A glycine, the residue with no side chain, sits in a strand at this site on EIICB-Glc from Trueperella, with a helix running alongside. The binder is a nanobody whose CDR3 loop starts out paired with that strand through backbone hydrogen bonds. All structures and outcomes here are model predictions, untested by experiment.

The target sequence, possibly a single domain of the protein: MDIGGLLAALGGAENIRSVEGALSRIRVGLHDKNLVDGEALRELGVIGVVLQHDAVQVILGAGAEQTAVELAKCVSQLPS

The starting nanobody: QVQLVESGGGLVQAGGSLRLSCAASGSFDSIDDMGWYRQAPGKQREVVATSDSGGRPNYADSVKGRFTISRDNDKNTVDLQMNNLKPEDTADYYCRAFVRLGRYRFELYWGQGTQVTVSS

Predicted structure:
């Protein structure tokens, strides 16, 4: 999974409040859900997207839990 | 549940020094990044200094050479030594940590902030 592309599609690291992986999906807590680029997510090959009030669930299938770890590493290392 | 508690803010004359401290407490696996941000009235919040889990610092250009960040992984604290303070350093200072709560669960936490006022 292109983690840089995923991060950009979620509105960048500054838009992310939390990351949680569970089996086939990740749940990403967001400051502004309107920054989520659903077309970019589809182009990355995600299985599904469920946009919520303060989060997005991205259905990735196998490897979602490792993707959550990798995404969190990218988010945690940003000065803004 | 994680709490970040700042201390050490106050009023100081220009050229003086202050040391800010932030302690993380609660239930968590580890803390990835810890750092200090500030917000002056009418301005956007900006990064001051960050420290990764290995203690590697990064500083905003405006504070390089004057501020030193240090981290104690045994106490889960991050400190900011502020020397040669200037009136433009006046701001609310916030601790920020990105915390691993479980194997696949990560959350961002902010402290309540501590005020630093530098008078001329």
């Amino acid at each position: 999974m292109d983690i840089g592309g995923l991060l950009a599609a979620l509105g960048g690291a500054e838009n992310i409040r939390s990351v949680e992986g569970a089996l086939s999906r990740i749940r990403v807590g967001l400051h502004d859900k309107n920054l989520v680029d659903g077309e970019a997510l589809r182009e990355l090959g995600v299985i599904g997207v469920v946009l919520q009030h303060d989060a997005v669930q991205v259905i990735l299938g196998a490897g979602a839990e490792q993707t959550a770890v990798e995404l969190a590493k990218c988010v945690s290392q940003l000065p803004s | 549940q994680v709490q970040l508690v700042e201390s050490g803010g106050g009023l100081v004359q220009a050229g003086g020094s202050l040391r800010l401290s932030c302690a993380a407490s609660g239930s968590f696996d580890s803390i990835d990044d810890m750092g200090w941000y500030r917000q002056a009235p009418g301005k956007q919040r900006e990064v001051v200094a960050t420290s990764d889990s290995g203690g590697r610092p990064n500083y905003a250009d405006s504070v390089k050479g004057r501020f030193t960040i240090s981290r104690d992984n045994d106490k889960n604290t991050v400190d900011l030594q502020m020397n040669n303070l200037k009136p433009e350093d006046t701001a609310d200072y916030y601790c920020r940590a990105f915390v691993r709560l479980g194997r696949y669960r990560f959350e961002l936490y902010w402290g309540q902030g501590t005020q630093v006022t530098v008078s001329s």

Numbering is sequential along each chain and follows no antibody scheme. Each trial edits the current lead, initially the starting nanobody, and is compared with it.

## Trial 1: N58S and F106M

The binder's Asn58, in CDR2, grazes target Pro79. Its Phe106, in CDR3, pairs backbones with target Val19 and rests on Val69 and Ala72 of the helix. What do N58S and F106M do together?

They bring a large predicted loss, with no reliable pose. Flexible methionine may cover the helix less well than a ring, though the serine could also be responsible.

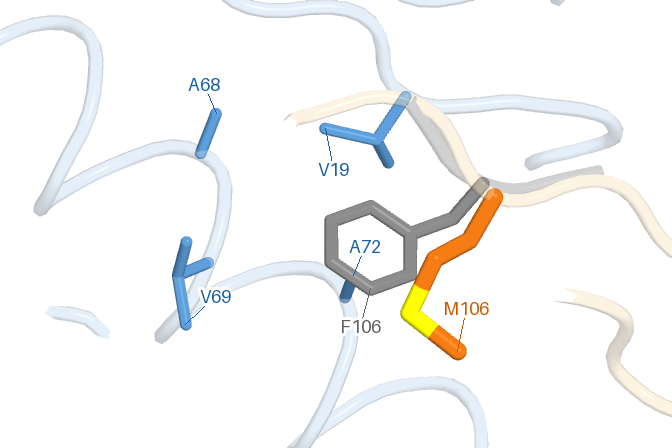
F106M near target Val19, Val69 and Ala72, with the old side chain gray, the new one orange and target residues blue. Throughout, dashed lines are the polar contacts of just the one model drawn; the text counts only contacts that most of the models share.

## Trial 2: N58H and F106D

How do N58H and F106D fare at the same positions, beside target Pro79 and over Val69 and Ala72?

The design ranks far lower and cannot be placed with confidence. Burying a charge against nonpolar side chains is probably costly, but the histidine's share is unknown.

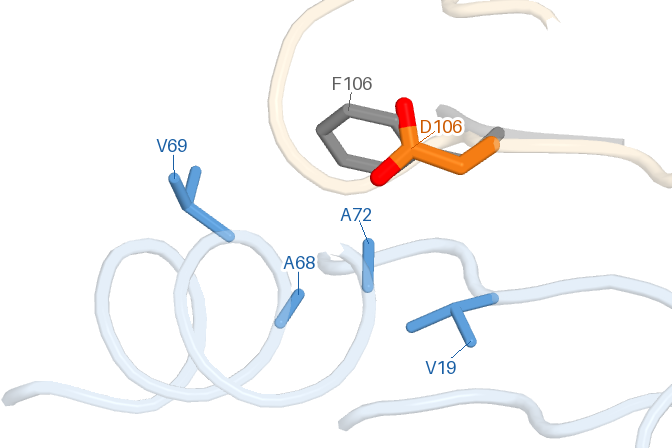
F106D, laid onto the earlier design's pose, near target Val19, Val69 and Ala72.

## Trial 3: R105K

Arg105 in CDR3 lies against target Glu20. Does R105K, another positive side chain, make a difference?

Predicted affinity holds about steady, and the lead stays. Lysine also meets Glu20, so it may do much the same job. Elsewhere, binder Arg96 gains a hydrogen bond to the target's Val75 backbone, while binder Asp32 loses contact with target Ser76.

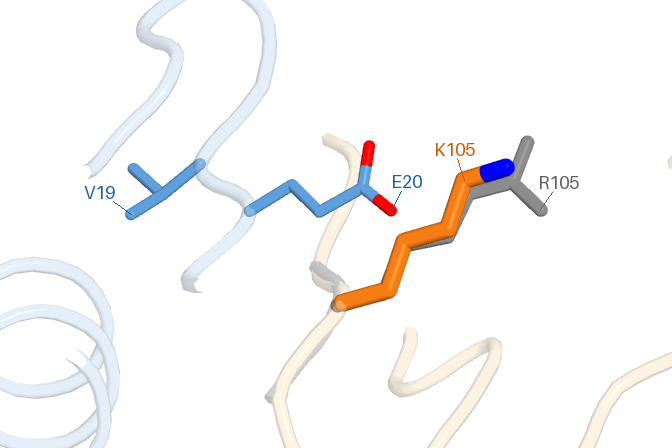
R105K beside target Val19 and Glu20.

## Trial 4: Y104F

Tyr104 in CDR3 pairs backbones with the target's strand glycine, Gly21, and packs against Gly21, Glu65 and Val69. What happens when Y104F removes its hydroxyl?

The ranking hardly moves, so tyrosine stays. Phenylalanine keeps these contacts, although binder Asp32 again leaves target Ser76. The hydroxyl appears dispensable.

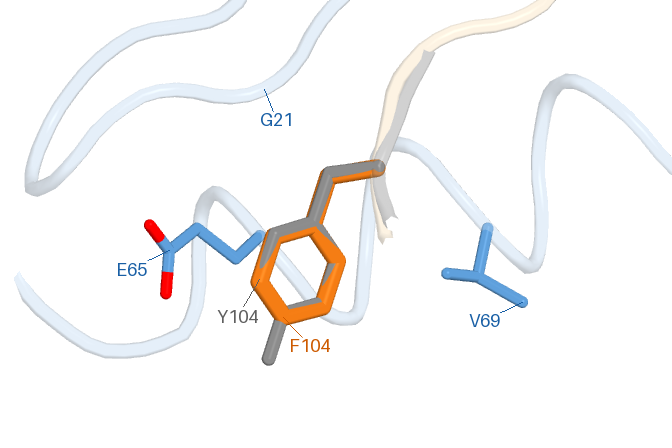
Y104F with target Gly21, Glu65 and Val69.

## Trial 5: D32G and Y104E

Asp32 in CDR1 touches target Ser76, while Tyr104 covers Gly21, Glu65 and Val69. What follows from D32G with Y104E?

The pair is predicted to destabilize the complex severely, leaving no dependable pose. Glutamate gives up the ring and may be repelled by target Glu65, while glycine might loosen CDR1.

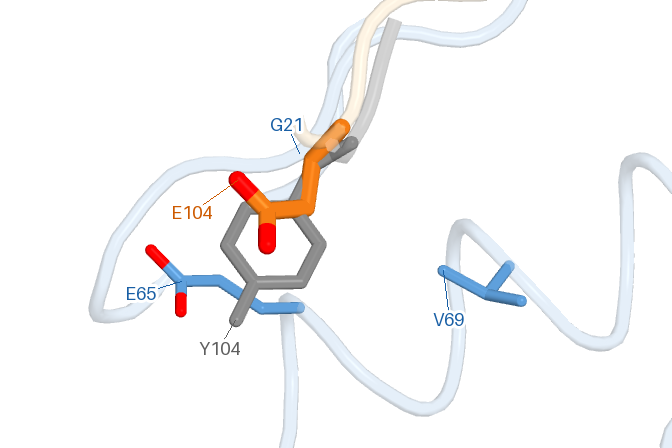
Y104E with target Gly21, Glu65 and Val69.

## Trial 6: Y104R

Y104R puts a positive charge where the tyrosine meets target Gly21, Glu65 and Val69. How does that compare?

By the model, this variant is far less likely to bind, and its position is uncertain. Any attraction to Glu65 apparently cannot make up for the missing ring.

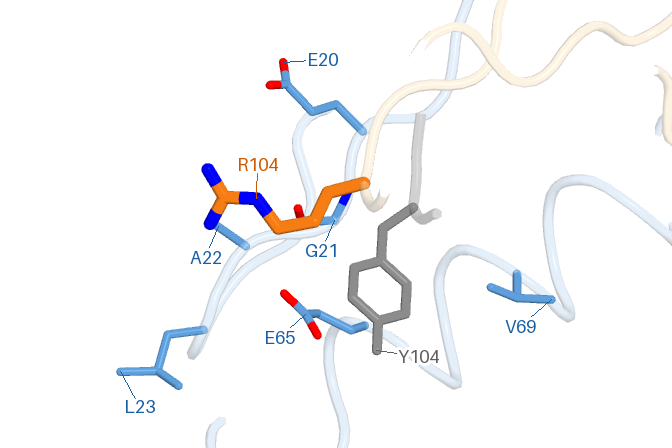
Y104R among target residues including Gly21, Glu65 and Val69.

## Trial 7: Y104N

What about Y104N, which offers those same target residues a small, neutral amide?

Predicted affinity falls sharply, again without a trustworthy pose. Of the replacements tried here, only phenylalanine holds its ground, suggesting that the space left open by Gly21 suits a flat aromatic ring.

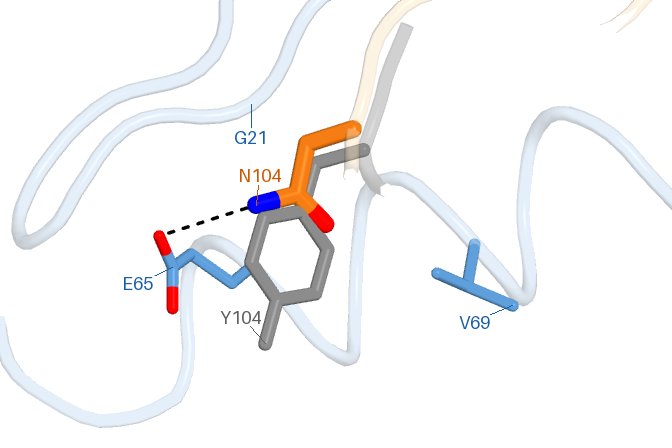
Y104N with target Gly21, Glu65 and Val69.

## Trial 8: F98Y

Phe98 in CDR3 sits against Ala72, Val75 and Ser76 on the target helix. What does adding a hydroxyl through F98Y do?

It causes a large predicted loss, and no convincing pose emerges. The ring may be so enclosed that a hydroxyl finds neither room nor a hydrogen-bond partner.

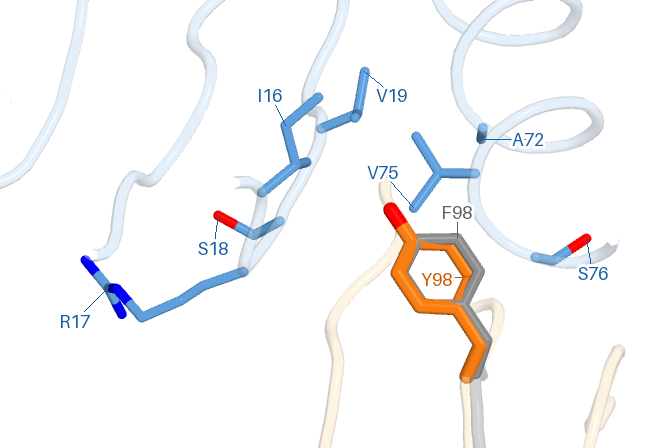
F98Y among target residues including Ala72, Val75 and Ser76.

## Trial 9: L108E

Leu108 in CDR3 pairs backbones with target Arg17 and packs against it. How does the acidic L108E fare?

It is predicted to stabilize the complex and becomes the current lead. Glutamate keeps both interactions and adds a hydrogen bond to target His31. That bond, perhaps helped by Arg17's positive charge, seems to outweigh binder Asp32 and Phe98 losing contact with target Ser76.

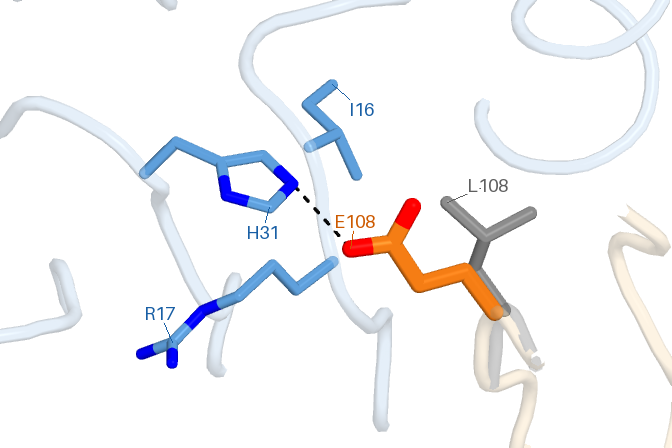
L108E with target Ile16, Arg17 and His31.

## Trial 10: D33I

Asp33 in CDR1 rests against target Ser76. Does the nonpolar D33I change matters?

There is no clear predicted change, and the edit is dropped. Isoleucine touches Ser76 too, which suggests that this contact does not need a charge.

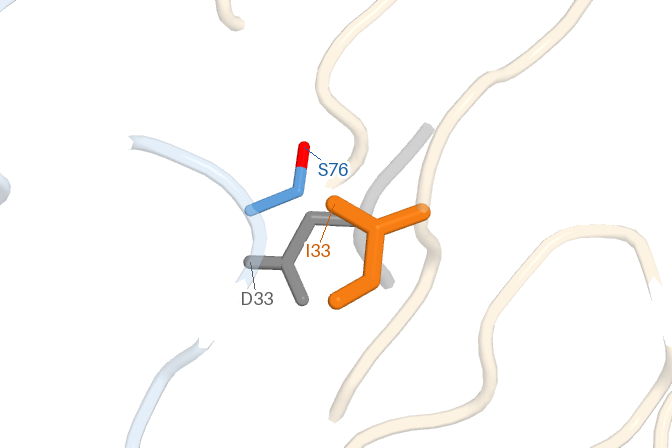
D33I beside target Ser76.

## Trial 11: Y59R

Tyr59 in CDR2 has no consistent contact with the target. What comes of Y59R?

The design ranks about level with the current lead, which stays. Arginine makes no lasting contact either, probably because this position lies outside the interface.

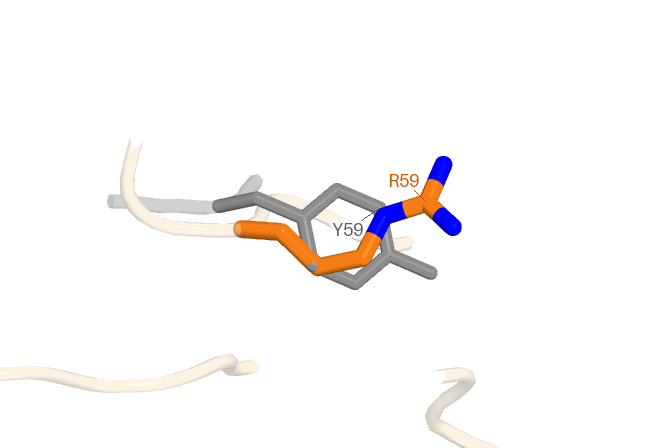
Y59R, with no target residue close enough to be drawn.

## Trial 12: F98Y and F106R

In the current lead, Phe98 touches target Ala72 and Val75, while Phe106 pairs with Val19 and covers Val19, Val69 and Ala72. What happens with F98Y and F106R combined?

Predicted affinity falls steeply, and the model settles on no pose. F98Y has already done this alone in an earlier design, so the result says little about arginine.

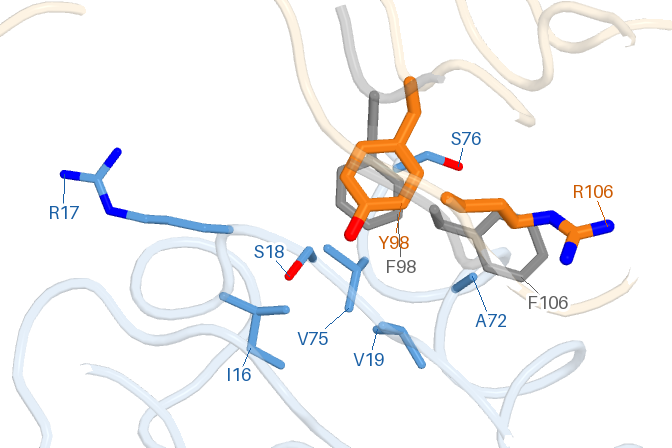
F98Y and F106R among target residues including Val19, Ala72 and Val75.

## Trial 13: D33Q

D33Q replaces the aspartate beside target Ser76 with a longer, neutral amide. What is the effect?

This is a predicted gain, and it joins L108E in the current lead. Glutamine still packs on Ser76 and now hydrogen-bonds to its backbone, while binder Asn58 settles against target Pro79. Unlike aspartate or isoleucine, its side chain can donate a hydrogen bond, which may explain the difference.

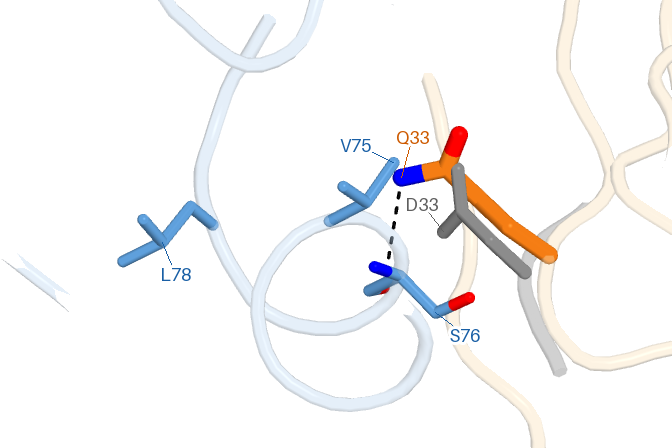
D33Q with target Val75, Ser76 and Leu78.

## Trial 14: D32E and R100L

Binder Asp32 now only brushes target Ser76, and Arg100 in CDR3 just reaches target Val69. How do D32E and R100L fare together?

The variant ranks far lower. Glutamate still brushes Ser76, and leucine has no stable contact with the target. Such small contact changes do not explain the loss, and neither edit can be singled out.

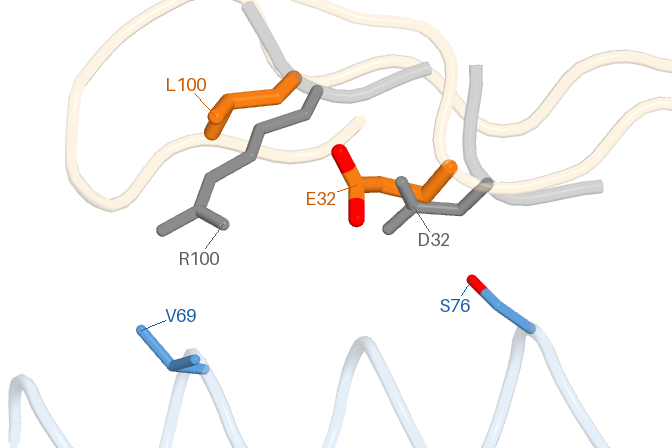
D32E and R100L with target Val69 and Ser76.

## Trial 15: D52S and F106Y

Asp52 in CDR2 lightly touches target Ser76, while Phe106 pairs with Val19 and lies on Val69 and Ala72. What do D52S and F106Y bring?

Predicted affinity rises greatly, and both edits enter the current lead. Serine hydrogen-bonds to the backbone of target Ser76 and Gln77. Tyrosine keeps the ring's contacts and also packs on Val19. Binder Asp32 meets target Leu78, and binder Asn58 trades target Pro79 for a hydrogen bond to Gln77. A small hydroxyl may suit the helix end better than a carboxylate, but the credit cannot be divided between the edits.

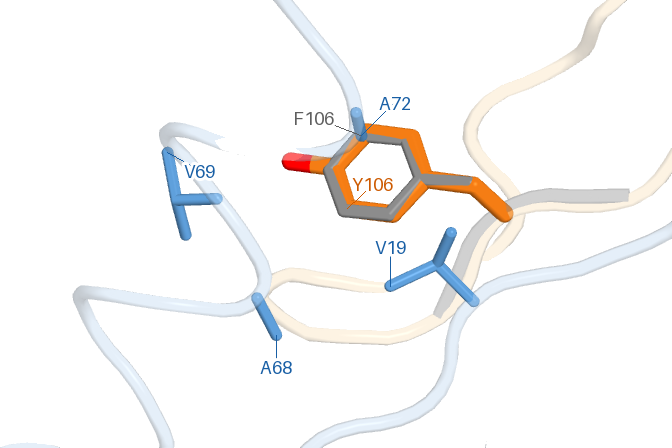
F106Y with target Val19, Ala68, Val69 and Ala72.

## Trial 16: R105H

Binder Arg105 now only skims target Val19 and Glu20. Does R105H matter?

The prediction is essentially unchanged, so arginine stays. Histidine packs against Glu20, and with lysine also tolerated, this position seems fairly permissive.

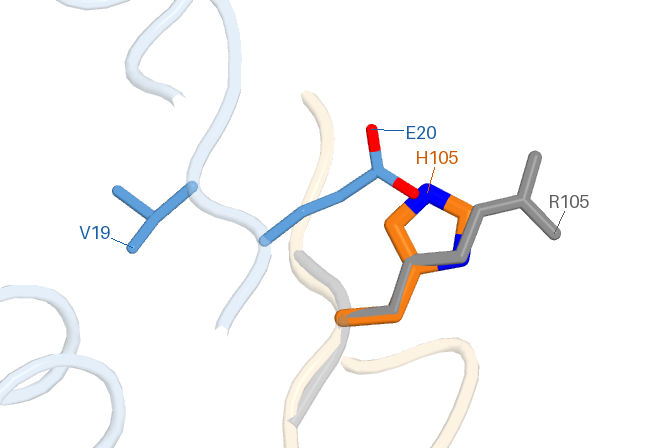
R105H beside target Val19 and Glu20.

## What the target wants

The best design overall comes from trial 15. It carries D33Q, D52S, F106Y and L108E, ranks far above the start and has a confidently predicted interface.

Its sequence: QVQLVESGGGLVQAGGSLRLSCAASGSFDSIDQMGWYRQAPGKQREVVATSSSGGRPNYADSVKGRFTISRDNDKNTVDLQMNNLKPEDTADYYCRAFVRLGRYRYEEYWGQGTQVTVSS

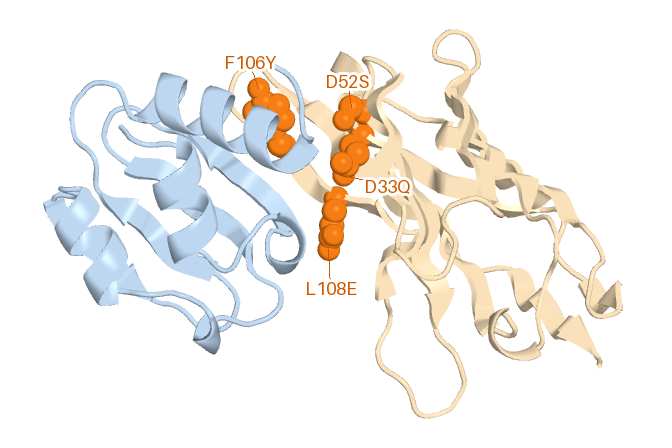
The final complex, with the target pale blue, the binder pale orange and side chains that differ from the start as orange spheres.

The predictions favor a CDR3 whose positions 104, 106 and 108 pair backbones with target Gly21, Val19 and Arg17, while aromatic rings cover the neighboring helix. Binder position 104 takes tyrosine or phenylalanine, and 98 prefers phenylalanine to tyrosine. Position 106 carries an aromatic ring in every design that ranks well, although it is never edited alone.

Around this core, the model favors polar side chains with partners in reach: glutamate at 108 for target His31 and Arg17, and glutamine at 33 beside target Ser76, though its hydrogen bond does not persist in the final design. Serine at 52, favored together with Tyr106, reaches the backbone of target Ser76 and Gln77. Binder Asn58 and Tyr37 add hydrogen bonds to target Gln77 and Glu14, while positions 59 and 105 tolerate the changes tried.

The predictions argue against a nonaromatic residue at 104, a hydroxyl on the ring at 98 and the pairing of D32E with R100L. More tentatively, they also discourage giving up the ring at 106.